Editing a nanobody against a putative dUTPase

The target is a putative deoxyuridine 5'-triphosphate nucleotidohydrolase from the DPANN group.

Target sequence: MSVKNGNFVAGCIAQDINKDIQTQPCGFDLTLKEIYEITGAGTIGFLNKNLPEYKKIFDSNEAVQIFLKKGTYKIIFNEIVKIPKNCIGLVFPRSTLLRMGCEIHTAVWDAGYVGRGEALLNVFNEHGIYMEKNTRICQMILQEADNPLKTYNGNYQYSNM

Starting nanobody, numbered sequentially along the chain: EVQLLESGGGEVQPGGSLRLSCAASGFTFRNLPMSWYRQAPGKQREWVSTIYVSGYTEYAESVKGRFTISRDNAKNTLYLQMSSLRAEDTAVYYCAKGEMKDGVVYDPKTDLDYWGQGTLVTVKP

A model of the two together, with the target as the first chain:
């Protein structure tokens, strides 16, 4: 089982900003498209869920920069990712974002998932952060999976496309 | 009060060079993208170049390779180095700052906050 090189990951990506800059030795950088505030409570149970309401506060099609005060945000990436049926995707924040007192997390990207992914962004810095559109905020790696039981067929397939 | 003061315009022969400056005050210069626009006689104002906070730069196709935008955050000054000037570059050149509304800076083509008084560049035949 191996971690795939950057060219392999790049081949699974569409709508990237600059493939040369985003390609890393064993991963591919993902870029900022949209930011949302979370404006309500959600419910999560063993079998059921009810997502909270969201308010879009940044759209790279309209705006070039945003100041974010301390808080928790949902982001959407520019990239459309097709996870191979024999891999999973894992995402880690860029060290620069961590040095600015922020973190970003995703869930596991299951084998066979196709979509424009989402992430949780936390701004812990009391002084906030300025973010430009299309900035590289995290890196995706792909890891080979040993015979996945089934490929992704969940509620978020083809999301944000 | 926001102030943007352009300077450095003048007359120049074709193929010549000029350096425009824009002195900025009344806002936190280092935290906003800055742009140059121009308006030729009888024409609409057109975008020339933008420099972002990160130092990333963009140019209109008509000026790529001939103009260089830069900024000096310590001096609150925006620059436009123009070279290989042509008659069609004759215009009044304006600097413009990005507008921050509720923490968001929008694209200059859709929402512009403030322009300077402009500086005239004339390229003689």
């Amino acid at each position: 089982m191996s971690v795939k090189n950057g060219n392999f990951v790049a081949g699974c990506i569409a709508q990237d900003i600059n493939k040369d800059i985003q390609t890393q030795p064993c991963g591919f950088d993902l870029t900022l498209k949209e930011i949302y505030e979370i404006t309500g409570a959600g419910t999560i149970g063993f079998l059921n869920k009810n997502l909270p309401e969201y308010k879009k506060i940044f759209d790279s099609n309209e705006a070039v920069q945003i100041f974010l005060k301390k808080g928790t945000y949902k982001i959407i990436f520019n990239e459309i990712v097709k996870i191979p049926k024999n891999c999973i995707g894992l995402v880690f924040p860029r060290s620069t974002l961590l040095r600015m007192g922020c973190e970003i997390h995703t869930a596991v990207w299951d084998a066979g998932y196709v979509g424009r992914g989402e992430a949780l962004l936390n701004v812990f810095n009391e002084h906030g952060i300025y973010m430009e559109k299309n900035t590289r905020i995290c890196q995706m790696i792909l890891q080979e999976a040993d015979n996945p039981l089934k490929t992704y067929n969940g509620n978020y397939q083809y999301s944000n496309m | 009060e926001v102030q943007l003061l352009e300077s450095g315009g003048g007359e120049v022969q074709p193929g010549g060079s000029l350096r425009l400056s824009c002195a900025a005050s009344g806002f936190t210069f280092r935290n906003l993208p800055m742009s140059w626009y121009r308006q030729a006689p009888g024409k609409q104002r057109e975008w020339v170049s933008t420099i972002y906070v990160s130092g990333y730069t963009e140019y209109a196709e008509s000026v790529k390779g001939r103009f260089t935008i830069s900024r000096d955050n310590a001096k609150n000054t925006l620059y436009l180095q123009m070279s290989s000037l042509r008659a069609e570059d004759t215009a009044v050149y304006y600097c413009a700052k990005g507008e921050m509304k509720d923490g968001v800076v929008y694209d200059p083509k859709t929402d512009l906050d403030y322009w300077g008084q402009g500086t005239l560049v004339t390229v003689k035949p």

Nothing here is measured: the structures are computed, and each effect on binding reflects how a prediction model judges the interface.

The starting nanobody is our first template, the design that each step edits and is compared with. What happens when its CDR3 loop receives M100I/Y106F?

Result: Predicted affinity is far lower. In the template, binder Met100 rests against target Tyr130, and binder Tyr106 against target Glu62 and Ala63. With a branched side chain at 100 and no hydroxyl at 106, the nanobody cannot be placed reliably on the target. Either edit could be responsible, and neither is kept.

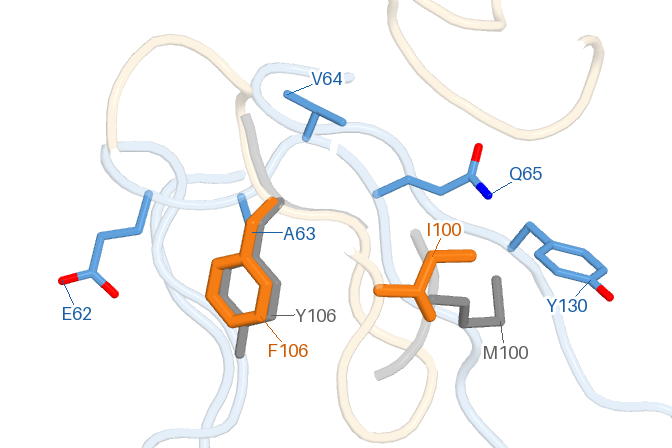
M100I/Y106F beside target Glu62, Ala63, Val64, Gln65 and Tyr130, with old side chains gray, new ones orange and target residues blue. These views use one predicted model apiece and draw its polar contacts as dashes; some don't hold up in repeat predictions, and the text doesn't count them.

What does one extra carbon do, as in V53I in CDR2?

Result: It is expected to enhance affinity. Binder Val53 makes a backbone hydrogen bond to target Glu132. Isoleucine keeps that bond and also lies against target Gln65, Tyr130 and Glu132, so its longer nonpolar side chain probably covers this strand surface better. The gain comes even though binder Met100 loses contact with target Tyr130, and binder Tyr106 with target Glu62. This design becomes the template.

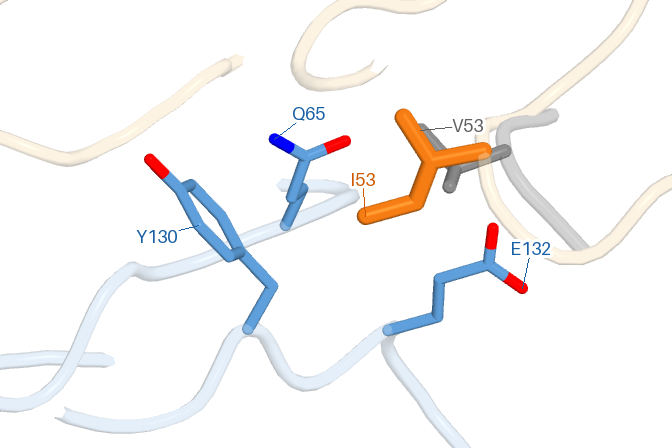
V53I with target Gln65, Tyr130 and Glu132.

How does the template respond to P33A in CDR1?

Result: The edit is predicted to impair binding severely. Proline and alanine both only graze target Gln65, so the contacts do not explain the loss. Proline's rigid ring may help hold CDR1 in shape, and the template retains it.

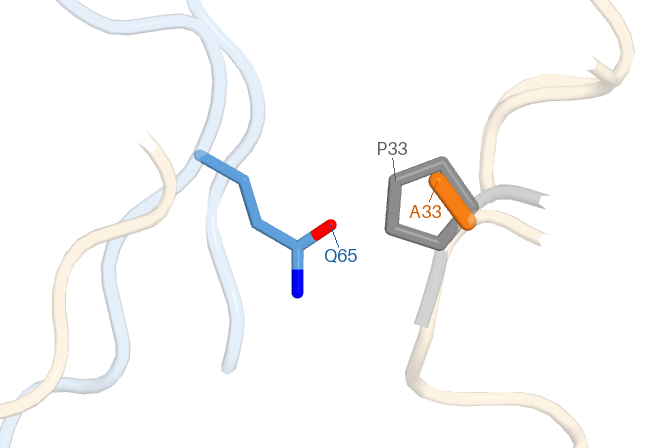
P33A next to target Gln65.

What about S54N/Y106F, one edit in CDR2 and one in CDR3?

Result: The pair is expected to hurt greatly and is dropped. Binder Ser54 hydrogen-bonds to target Glu132 through both backbone and side chain, while binder Tyr106 touches target Ala63. The variant yields no trustworthy complex. Asparagine may be too long to reproduce serine's bonding, but Y106F also appears in the first step and is equally suspect.

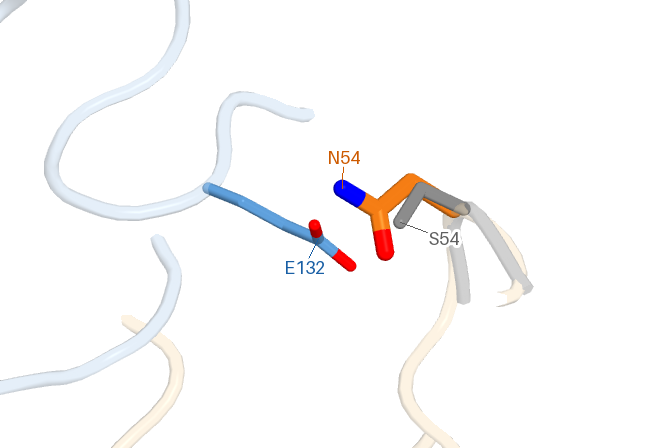
S54N near target Glu132, with the variant laid onto the earlier design's pose.

Does removing a CDR3 side chain with T110G make a difference?

Result: Predicted affinity is about the same. Neither threonine nor glycine makes a lasting contact with the target here, which probably explains the tolerance. Binder Tyr106 regains its contact with target Glu62 to no clear benefit, and the template stays as it is.

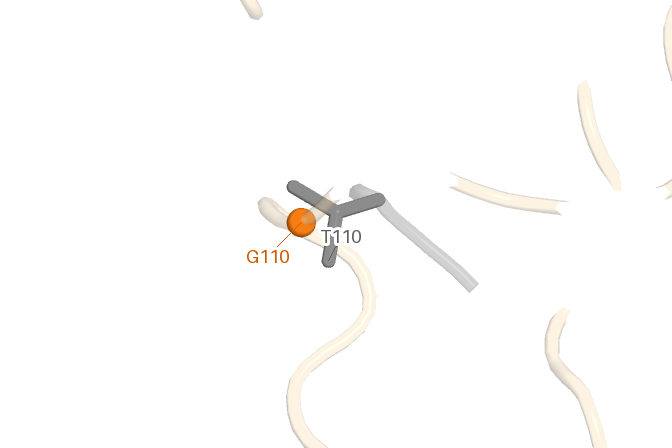
T110G, with no target residue near enough to draw.

What follows when Y52F takes the hydroxyl off a CDR2 ring?

Result: Binding is predicted to be essentially unchanged. Binder Tyr52 leans on target Val64, and phenylalanine touches both that residue and target Glu132. Binder Asp107 also gains a backbone hydrogen bond with target Glu62. The hydroxyl seems dispensable, but the edit is not adopted in this step.

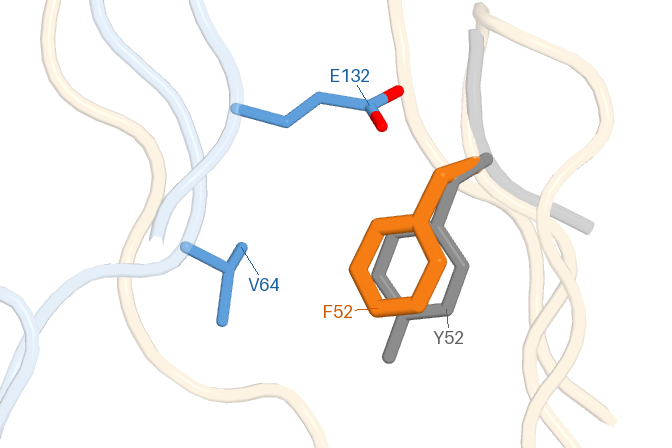
Y52F with target Val64 and Glu132.

Suppose G103F gives a CDR3 glycine an aromatic ring. What then?

Result: This is expected to reduce affinity sharply. Binder Gly103 hydrogen-bonds, backbone to backbone, with Phe67 in a target strand. With phenylalanine, no dependable binding arrangement emerges. Such a close approach probably leaves little room for a side chain, or needs backbone angles that suit glycine. The template keeps Gly103.

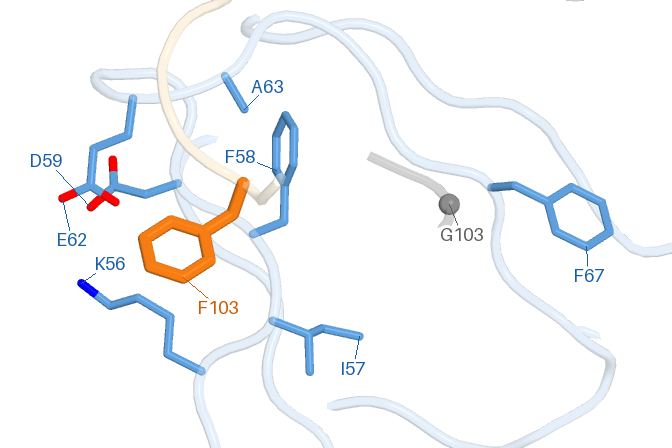
G103F laid onto the earlier design's pose, among target Lys56, Ile57, Phe58, Asp59, Glu62, Ala63 and Phe67.

What does P108K do by putting a flexible, positive side chain into CDR3?

Result: Little change in affinity is expected. Binder Pro108 sits against target Val64, whereas lysine finds no steady partner. Meanwhile binder Asp107 comes to rest on target Val64, and binder Tyr106 on target Glu62. These shifts may offset one another, and the template is unchanged.

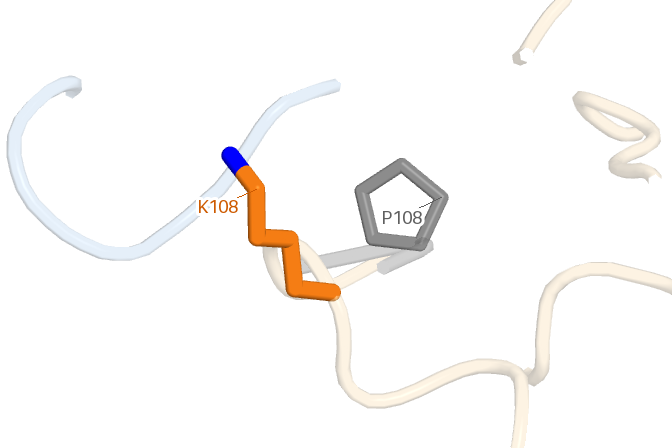
P108K, with the old binder laid onto the new pose and no target residue close enough to draw.

How do two polar replacements, P33Q/I53T, fare in CDR1 and CDR2?

Result: They are predicted to impair binding heavily and are discarded. In the template, binder Pro33 brushes target Gln65, and binder Ile53 covers target Gln65, Tyr130 and Glu132. The variant's position on the target is uncertain. Losing proline is costly even in P33A, and the smaller threonine may give up isoleucine's packing, but this step cannot separate the two.

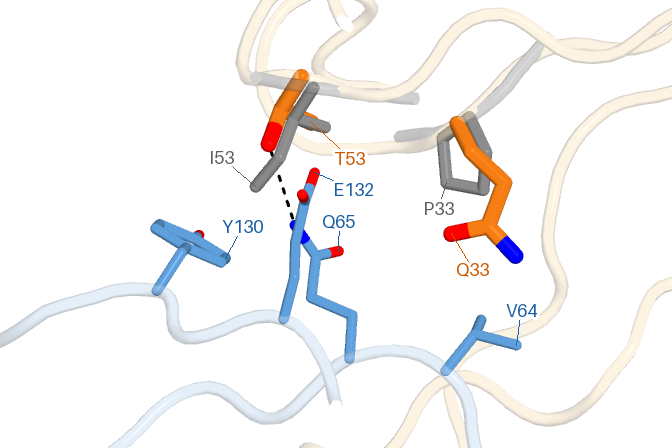
P33Q/I53T with target Val64, Gln65, Tyr130 and Glu132.

What if CDR3 position 103 takes an aliphatic side chain, with G103L?

Result: Predicted affinity is again much lower. The template's backbone bond from Gly103 to target Phe67 can no longer be assessed, because the complex is too uncertain. Leucine and phenylalanine fare alike, which suggests that the trouble is bulk or the loss of glycine's flexibility. Glycine stays.

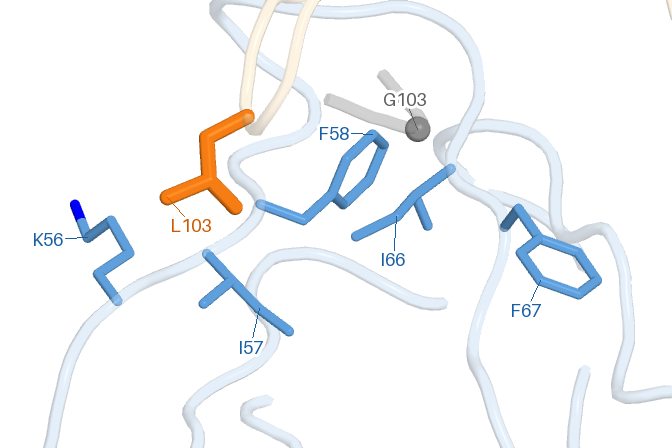
G103L laid onto the earlier design's pose, near target Lys56, Ile57, Phe58, Ile66 and Phe67.

What comes of S54Y/P108Y, which adds a tyrosine each to CDR2 and CDR3?

Result: Together they are expected to hurt badly, and neither is kept. They replace binder Ser54, which bonds to target Glu132, and binder Pro108, which touches target Val64. No convincing complex is predicted. A large ring may fit poorly in serine's place, though the edit at 108 could contribute.

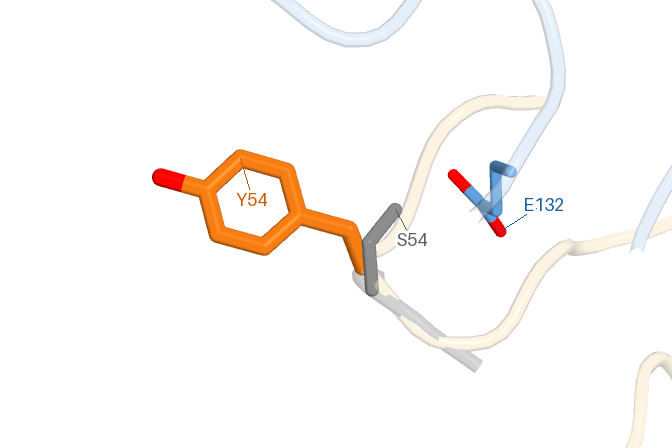
S54Y beside target Glu132.

And N31W/S54H, with rings in CDR1 and CDR2?

Result: Predicted affinity is lower, so the template stands. Like Asn31, binder Trp31 makes a backbone hydrogen bond to target Gln65 and lies against target Tyr130, but it lacks asparagine's hydrogen bond to that tyrosine. Binder His54 touches target Glu132 without serine's hydrogen bonds. Losing these polar interactions plausibly explains the decline, although neither edit can be singled out.

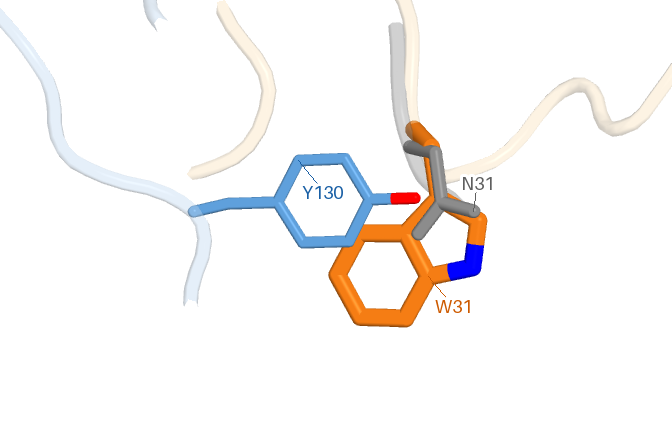
N31W beside target Tyr130.

What happens with Y52F/D107L, which combines the earlier CDR2 ring edit with a leucine in CDR3?

Result: The combination is predicted to improve binding and becomes the template. Binder Asp107 has no stable contact, whereas Leu107 settles against target Val64, a natural partner for a nonpolar side chain. Binder Phe52 keeps tyrosine's contact with target Val64 and adds target Glu132 and Lys133, while binder Glu58 forms a salt bridge with that lysine. Binder Tyr106 regains target Glu62. In exchange, binder Asn31 loses its bond and packing with target Tyr130, and binder Pro108 leaves target Val64. Since Y52F alone is neutral on the same template, D107L appears to make the difference, at least with Phe52 present.

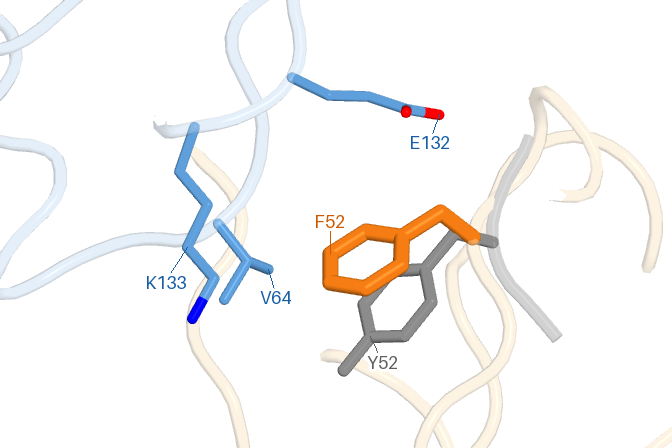
Y52F with target Val64, Glu132 and Lys133.

How does the CDR2 edit S54H behave by itself on this template?

Result: It is expected to reduce affinity greatly. Binder Ser54 hydrogen-bonds to target Glu132, and with histidine the nanobody has no reliable placement. This isolates position 54 and suggests that a small hydroxyl side chain suits the target's carboxylate, in keeping with the paired edits that put asparagine, tyrosine or histidine here. Serine remains.

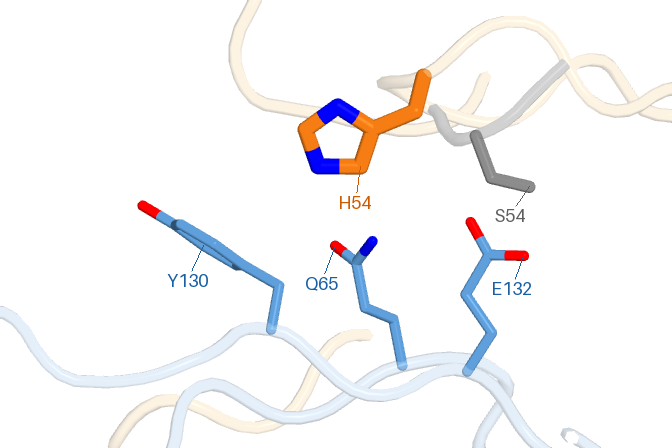
S54H with target Gln65, Tyr130 and Glu132.

What does P108K do in CDR3 now that its neighbour is leucine?

Result: This time it is expected to help, and it joins the template. Neither proline nor lysine holds a contact with the target here, so direct contacts offer no explanation. One possibility is that proline, no longer resting on target Val64, can now be replaced at no cost, letting a change in charge or flexibility pay off.

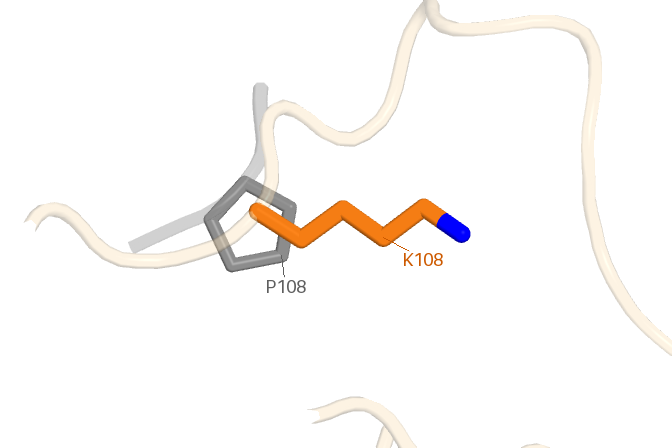
P108K, with no target residue within drawing distance.

What is the effect of a negative charge in CDR1, through N31E?

Result: Predicted affinity hardly moves, and the edit is not kept. In the current template, binder Asn31 again hydrogen-bonds to target Tyr130, alongside its backbone bond to target Gln65. Glutamate retains only the backbone bond, which suggests that the bond to the tyrosine adds little in this design.

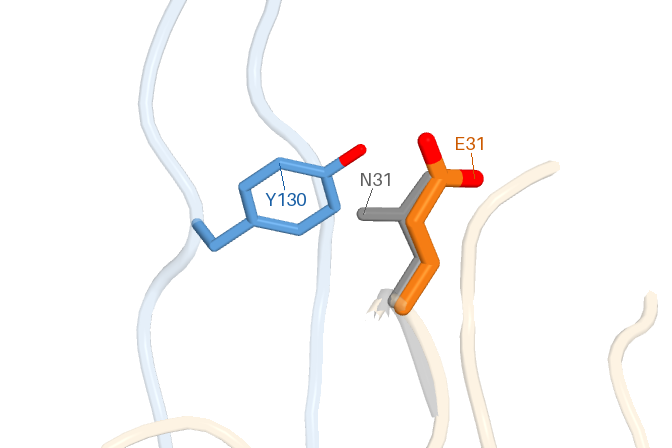
N31E beside target Tyr130.

The best design overall carries Y52F/V53I/D107L/P108K. Its predicted affinity is far higher than that of the starting nanobody, and its interface is modelled with confidence.

Final sequence: EVQLLESGGGEVQPGGSLRLSCAASGFTFRNLPMSWYRQAPGKQREWVSTIFISGYTEYAESVKGRFTISRDNAKNTLYLQMSSLRAEDTAVYYCAKGEMKDGVVYLKKTDLDYWGQGTLVTVKP

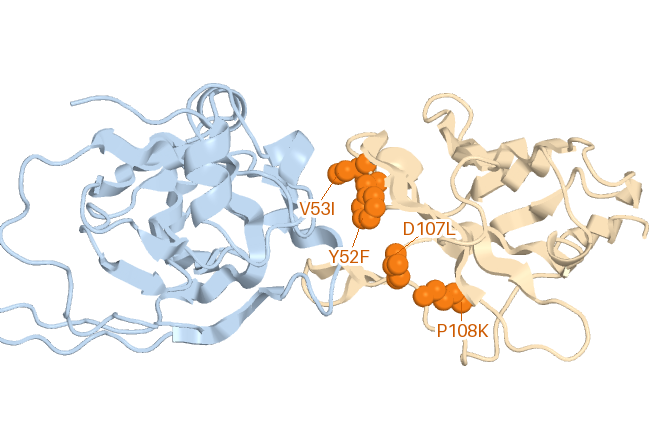
The whole final complex, with the target pale blue, the binder pale orange and the side chains that differ from the start as orange spheres.

So what does this target want from a binder? The predictions favor a CDR3 that pairs backbone to backbone with a target strand, joining binder Gly103 to target Phe67 and binder Val105 to target Val64 and Gln65. Nonpolar and aromatic side chains support this pairing: binder Val104 on target Ile66, binder Tyr106 on target Glu62 and Ala63, and binder Val105 and Leu107 on target Val64. Lysine at binder position 108 is favored once Phe52 and Leu107 are in place.

In CDR2, the predictions favor an aromatic ring at 52 against target Val64, isoleucine at 53 across target Gln65 and Tyr130, a small serine at 54 bonded to target Glu132, and glutamate at 58 facing target Lys133. Binder position 31 tolerates glutamate, and 110 tolerates glycine. The predictions argue against bulk at binder positions 54 and 103 and against replacing binder Pro33. Y106F, M100I, I53T, P108Y and N31W also call for caution, although each is seen only alongside another edit.